Student: An arginine sits in a loop between a helix and a strand of our target, a Fur family transcriptional regulator from Actinomycetes. How does a 74-residue minibinder fit around it?

The target sequence: MRSVDPAVLLRRHGLRCTPGRLQALAMLSSSGVHQSSVEVFTQIRARGIPLDRATVYRNLETLEAVHLVHAVQGPGPKRYGIGSEPHPHTVCEECGRVDDLHGEQQRESVQRVMELSGLRPGATGSLLVYGRCAHCAA

The starting binder: MYKYEYKLIIEIPLEDITIKMIMYFYSDEELSEEYKKNLADKIRKALKEDYEKKGNKVKSIRVVLGLIKKKKKN

Tutor: All the structures and binding outcomes we discuss are computed, not measured. That arginine is target R120; residues numbered above 100 are the target's, and the rest are the binder's. R120 forms a backbone hydrogen bond with binder Y26 and a salt bridge with D28. The binder's second strand pairs with the target backbone at S126 and L128, while its helix lies along the target helix from Q105 to S117.

Student: The first round tries M23F, in that second strand. Is it deleterious to binding?

Tutor: No, it is predicted to be neutral. Methionine rests against target V113, and phenylalanine also reaches V110 and M114. The wider nonpolar contact brings no clear benefit, so the starting design remains the current lead.

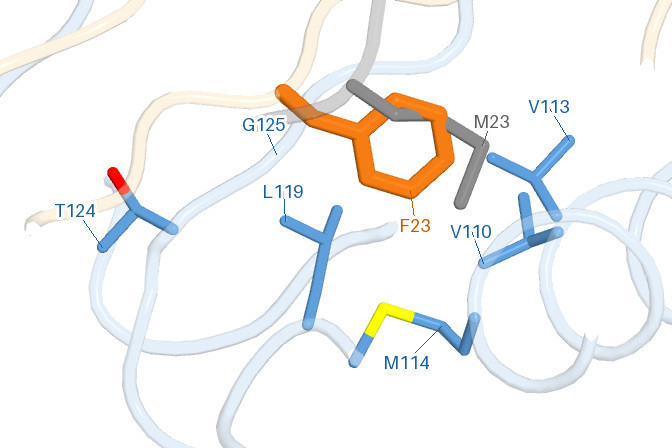
M23F, with the old side chain gray, the new one orange, and target residues including V110, V113 and M114 blue. Only one of the repeated predictions is pictured each time, with dashes for its possible hydrogen bonds; only those that persist from model to model count as bonds in the text.

Student: Could Y26V give the binder a tighter hold?

Tutor: Yes, the modelled hold is tighter. Valine keeps the backbone bond to target R120 and leans on that residue, where tyrosine leans on G122. Binder Y24 gains a backbone bond to S126, and M23 reaches V110, though M21 loses L127. Valine's branched side chain favors strands, which may help the pairing. Y26V joins the current lead.

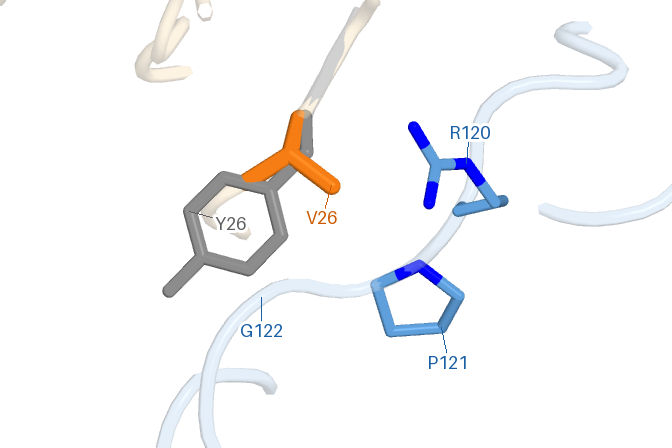
Y26V near target R120, P121 and G122, with the old binder laid onto the new pose.

Student: Is M23F+Y24E an upgrade over the current lead?

Tutor: No, it's a predicted downgrade. F23 keeps target V110 and V113 but loses L127. Position 24 gives up its backbone bonds to G122 and S126, and the glutamate only grazes T124 and G125. Weaker strand pairing is a likely cause, though neither change can be blamed alone.

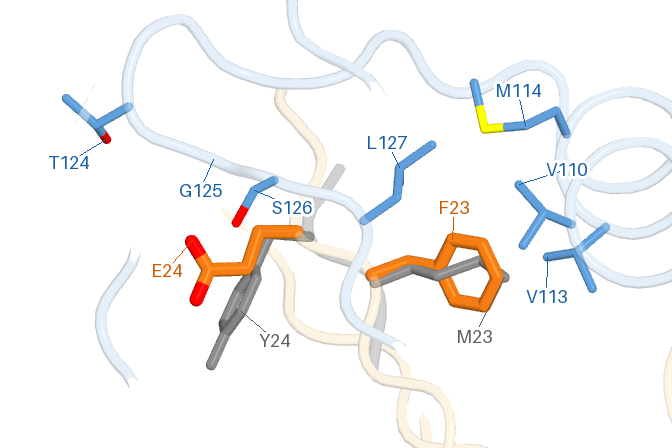
M23F+Y24E with target V110, V113 and T124 through L127.

Student: Is L39F+D50W, in the binder's helix, deleterious?

Tutor: Yes, severely so in the prediction. Position 39 trades target L116 for L119, and tryptophan replaces the salt bridge to R112 with contact along E108, S109 and R112. Binder V26 also loses its backbone bond to R120. Perhaps the added bulk shifts the binder enough to disturb its strand.

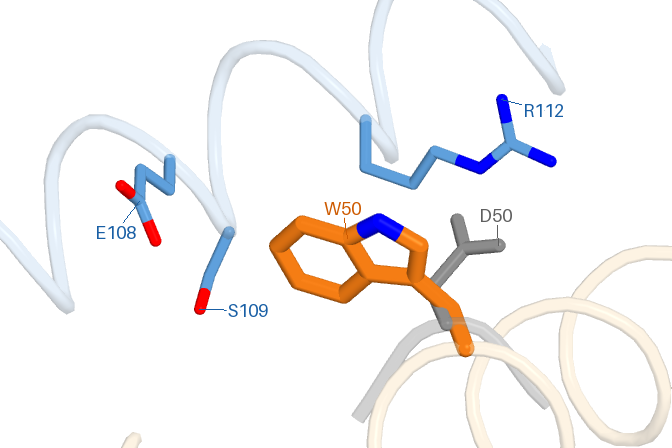
D50W beside target E108, S109 and R112, with the old binder laid onto the new pose.

Student: Could M21V+V26T tighten the hold?

Tutor: No, a far looser hold is expected. M21 spans target S109, V110 and V129, whereas the shorter valine reaches only V110. T26 has no lasting contact, so the backbone bond to R120 goes. Threonine resembles valine in shape but is polar; that, the lost reach at 21, or both could be responsible.

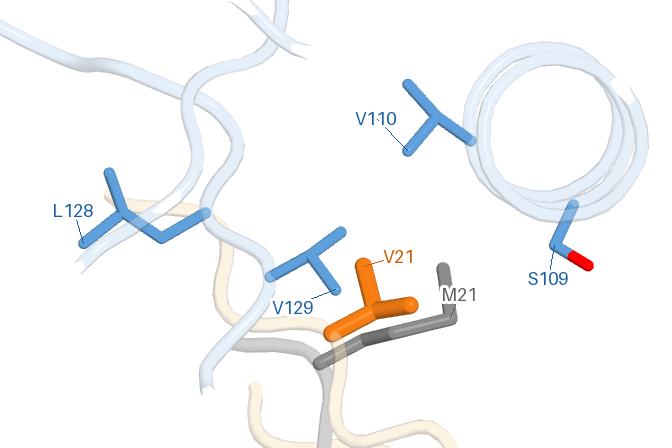
M21V among target S109, V110, L128 and V129.

Student: Is D50L an upgrade?

Tutor: No, it's computed to be a sideways move, and isn't kept. Leucine gives up the salt bridge to target R112 and lies against E108 and S109. Binder K54 exchanges its salt bridge with E108 for contact with Q105. Either these charge pairs contribute little or the new contacts compensate.

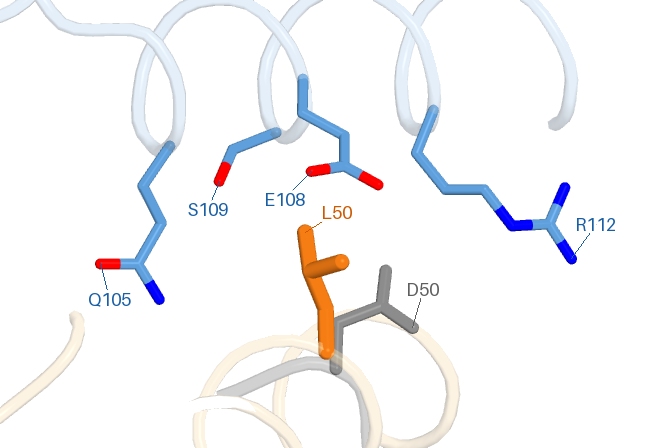
D50L with target Q105, E108, S109 and R112.

Student: Does I22G harm binding?

Tutor: Yes, predicted binding suffers greatly. Glycine retains the backbone bond to target L128 but has no side chain to cover Y130. Its strand neighbors lose contacts too: M23 with V110, Y24 with S126, and F25 with R120. Glycine's flexibility probably loosens the strand as well as leaving a gap.

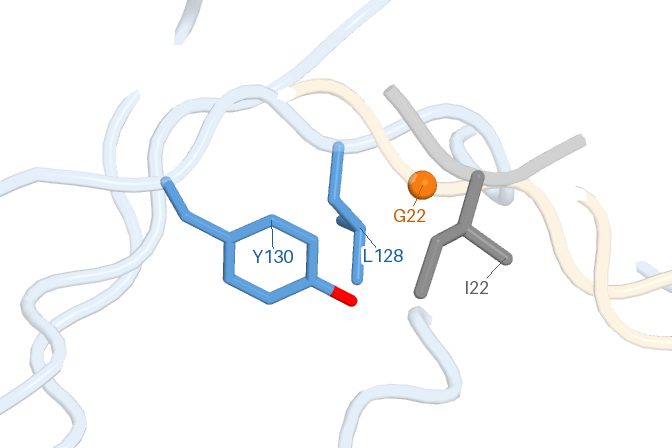
I22G opposite target L128 and Y130.

Student: Could F25W+Y35H give a firmer grip?

Tutor: No, the modelled grip is much weaker. On the strand, F25 meets target L119, R120 and P121, while tryptophan keeps only L119. On the helix, histidine loses tyrosine's hydrogen bond to the S117 backbone. The strand's bonds to G122 and R120 also disappear. Tryptophan may be too large or histidine too short, but this round can't separate them.

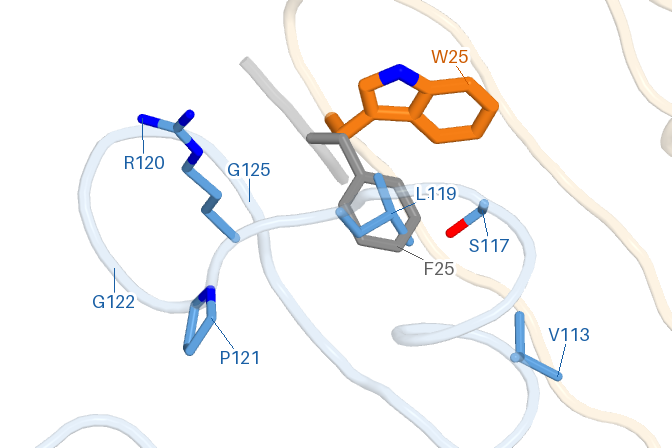
F25W near target S117, L119, R120 and P121.

Student: Does L39H+Y51F improve on the current lead?

Tutor: No, it's a large predicted downgrade. In the current lead, L39 sits against target L116 and S117, and Y51 touches Q105 and hydrogen bonds to S109. The changes put a polar ring at 39 and remove the hydroxyl at 51. This variant can't be placed reliably on the target, so its contacts offer no explanation.

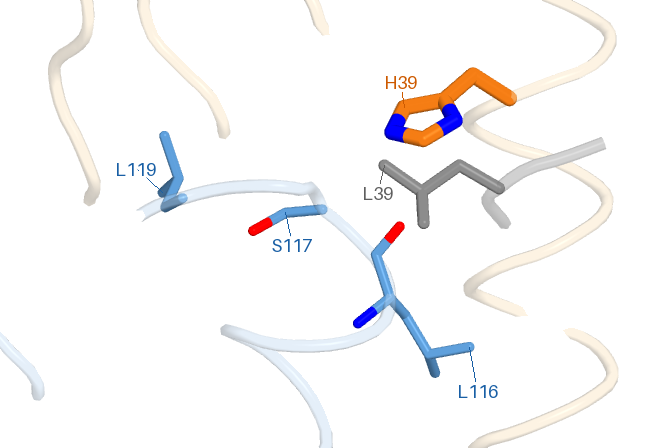
L39H with target L116, S117 and L119.

Student: Is K42M+L47G deleterious?

Tutor: Yes, it is expected to be highly deleterious. K42 only brushes target L116, while L47 nestles among S109, R112 and V113. The new arrangement is again too uncertain to read. Glycine removes that side chain and tends to destabilize helices, making it a plausible but unproven culprit.

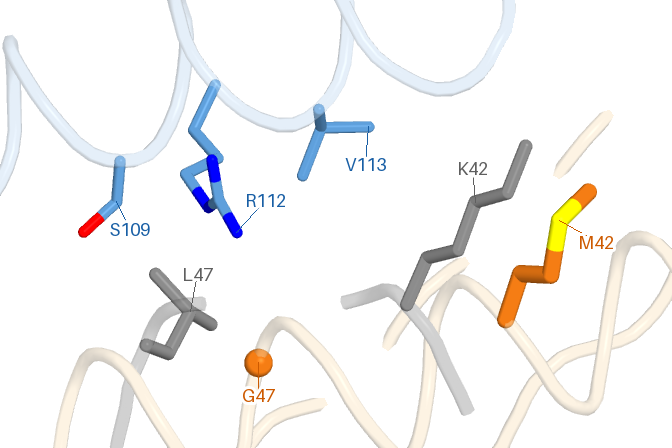
K42M+L47G with target S109, R112 and V113.

Student: Could M23Y strengthen the hold?

Tutor: No, the predicted hold is looser. Tyrosine leaves target V110 and V113 for M114, L119 and S126, keeps L127, and hydrogen bonds to the R120 backbone. Meanwhile the strand's own backbone bonds to R120 and G122 vanish. Since phenylalanine is tolerated in the starting design, the hydroxyl may be competing with strand pairing.

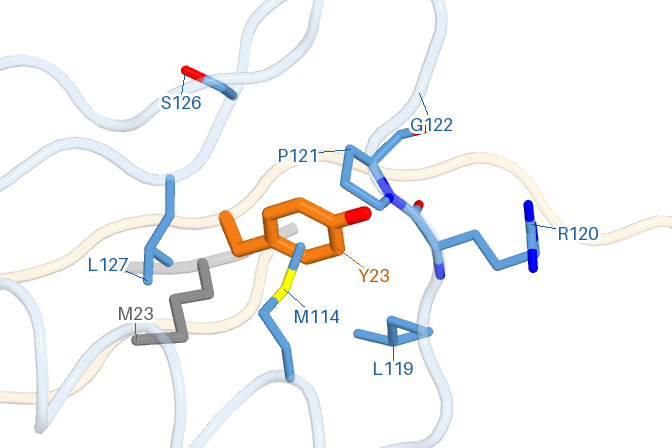
M23Y amid target M114, L119, R120, S126 and L127.

Student: Is L47E a step up?

Tutor: No, the prediction is a step sideways, so leucine stays. Glutamate loses target V113 but forms a hydrogen bond with S109 and a salt bridge with R112. Those gains may be offset as binder Y51 loses its bond to S109 and D50 comes near the similarly charged E108.

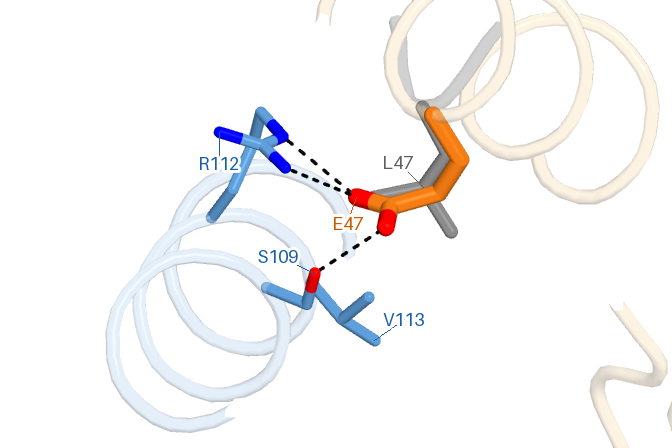
L47E facing target S109, R112 and V113.

Student: Is F25L+S27T detrimental to binding?

Tutor: No, it is computed to be advantageous, and both changes enter the current lead. Leucine lets go of target R120 and P121 and settles against M114 and L119, a nonpolar patch suited to it. Threonine rests on L119, which serine hardly reaches, and is also a good strand former. Either change could supply the gain.

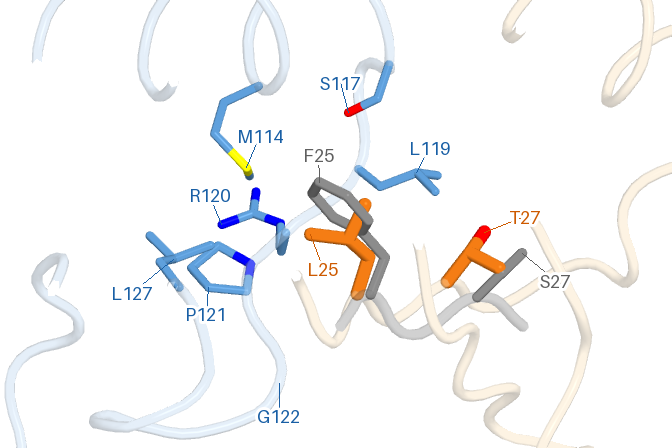
F25L+S27T by target M114, L119, R120 and P121.

Student: Could I22D+K54R give a tighter hold?

Tutor: No, a far looser one is predicted. Aspartate keeps the backbone bond to target L128 and the contact with Y130, and adds a hydrogen bond to Y130. Arginine keeps Q105 and adds a salt bridge to E108. These contacts don't explain the loss. Possibly aspartate, a poor strand former, also pays for shedding water beside the ring.

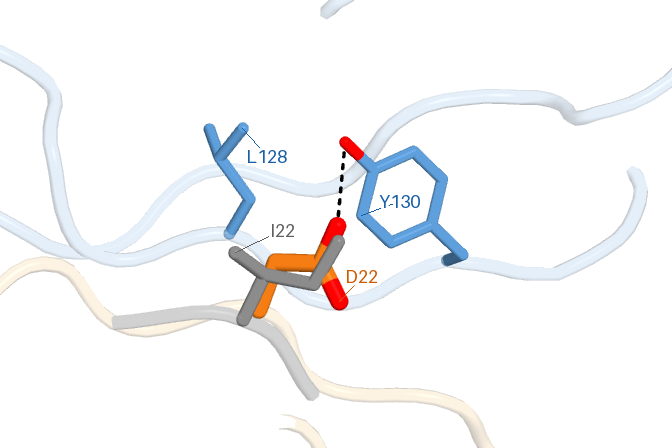
I22D next to target L128 and Y130.

Student: Is K42R an upgrade?

Tutor: No, it's a sideways move in predicted binding. Both side chains are long and positive, and both merely skim target L116, so this helix position seems peripheral. The current lead keeps lysine.

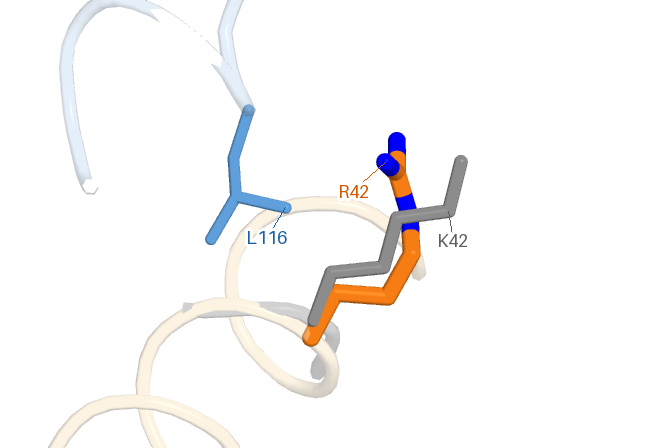
K42R near target L116.

Student: Is Y24E by itself deleterious?

Tutor: No, it is predicted to be advantageous, and it is kept. Glutamate loses tyrosine's side-chain contact with target S126 but preserves the backbone bonds to G122 and S126. No new contact accounts for the gain. Those bonds are lost when Y24E accompanies M23F, before F25L+S27T is in place, so its effect appears to depend on its neighbors.

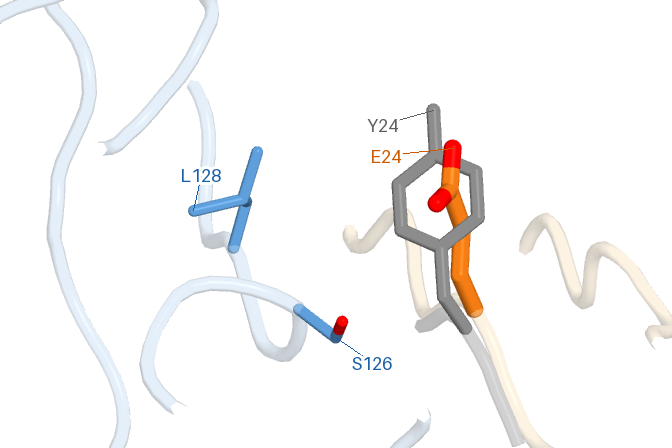
Y24E alongside target S126 and L128.

Student: Which design is best overall?

Tutor: The one carrying Y24E+F25L+Y26V+S27T. It is predicted to bind far better than the start, with a confidently modelled interface.

Its sequence: MYKYEYKLIIEIPLEDITIKMIMELVTDEELSEEYKKNLADKIRKALKEDYEKKGNKVKSIRVVLGLIKKKKKN

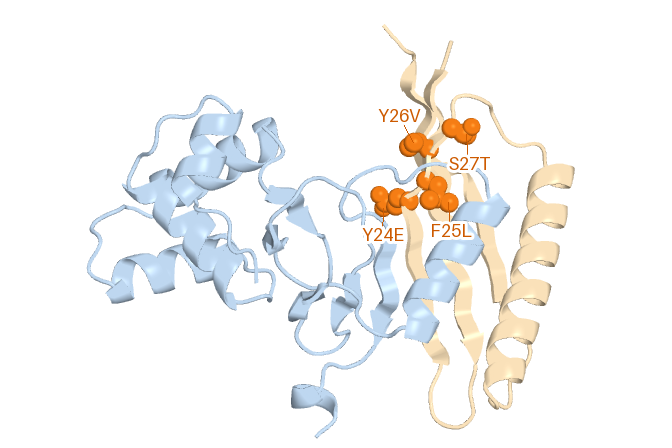
The whole final complex, with the target pale blue, the binder pale orange, and side chains that differ from the start as orange spheres.

Student: So what does this target want from a binder?

Tutor: The predictions favor a well-paired strand, with backbone bonds from binder positions 20, 22, 24 and 26 to target Y130, L128, S126, G122 and R120. Every retained change lies on that strand. They favor isoleucine at 22 against Y130, a nonpolar methionine at 23 against V110, V113 and L127, and leucine at 25 against M114 and L119. Small branched side chains suit 26 and 27, and glutamate suits 24 in that setting.

On the binder's helix, the favored design keeps tyrosines at 35 and 51 for hydrogen bonds to S117 and S109, and nonpolar L39 and I43 over L116 and V113. There is room for arginine at 42, glutamate at 47 or leucine at 50, though none helps.

The predictions argue against glycine at 22 and tyrosine at 23. From paired changes only, they also cast doubt on aspartate at 22, glycine at 47, a shorter side chain at 21 or 35, threonine at 26, rings at 39 and tryptophan at 25 or 50. Above all, they discourage adding side-chain contacts at the expense of the strand's backbone pairing.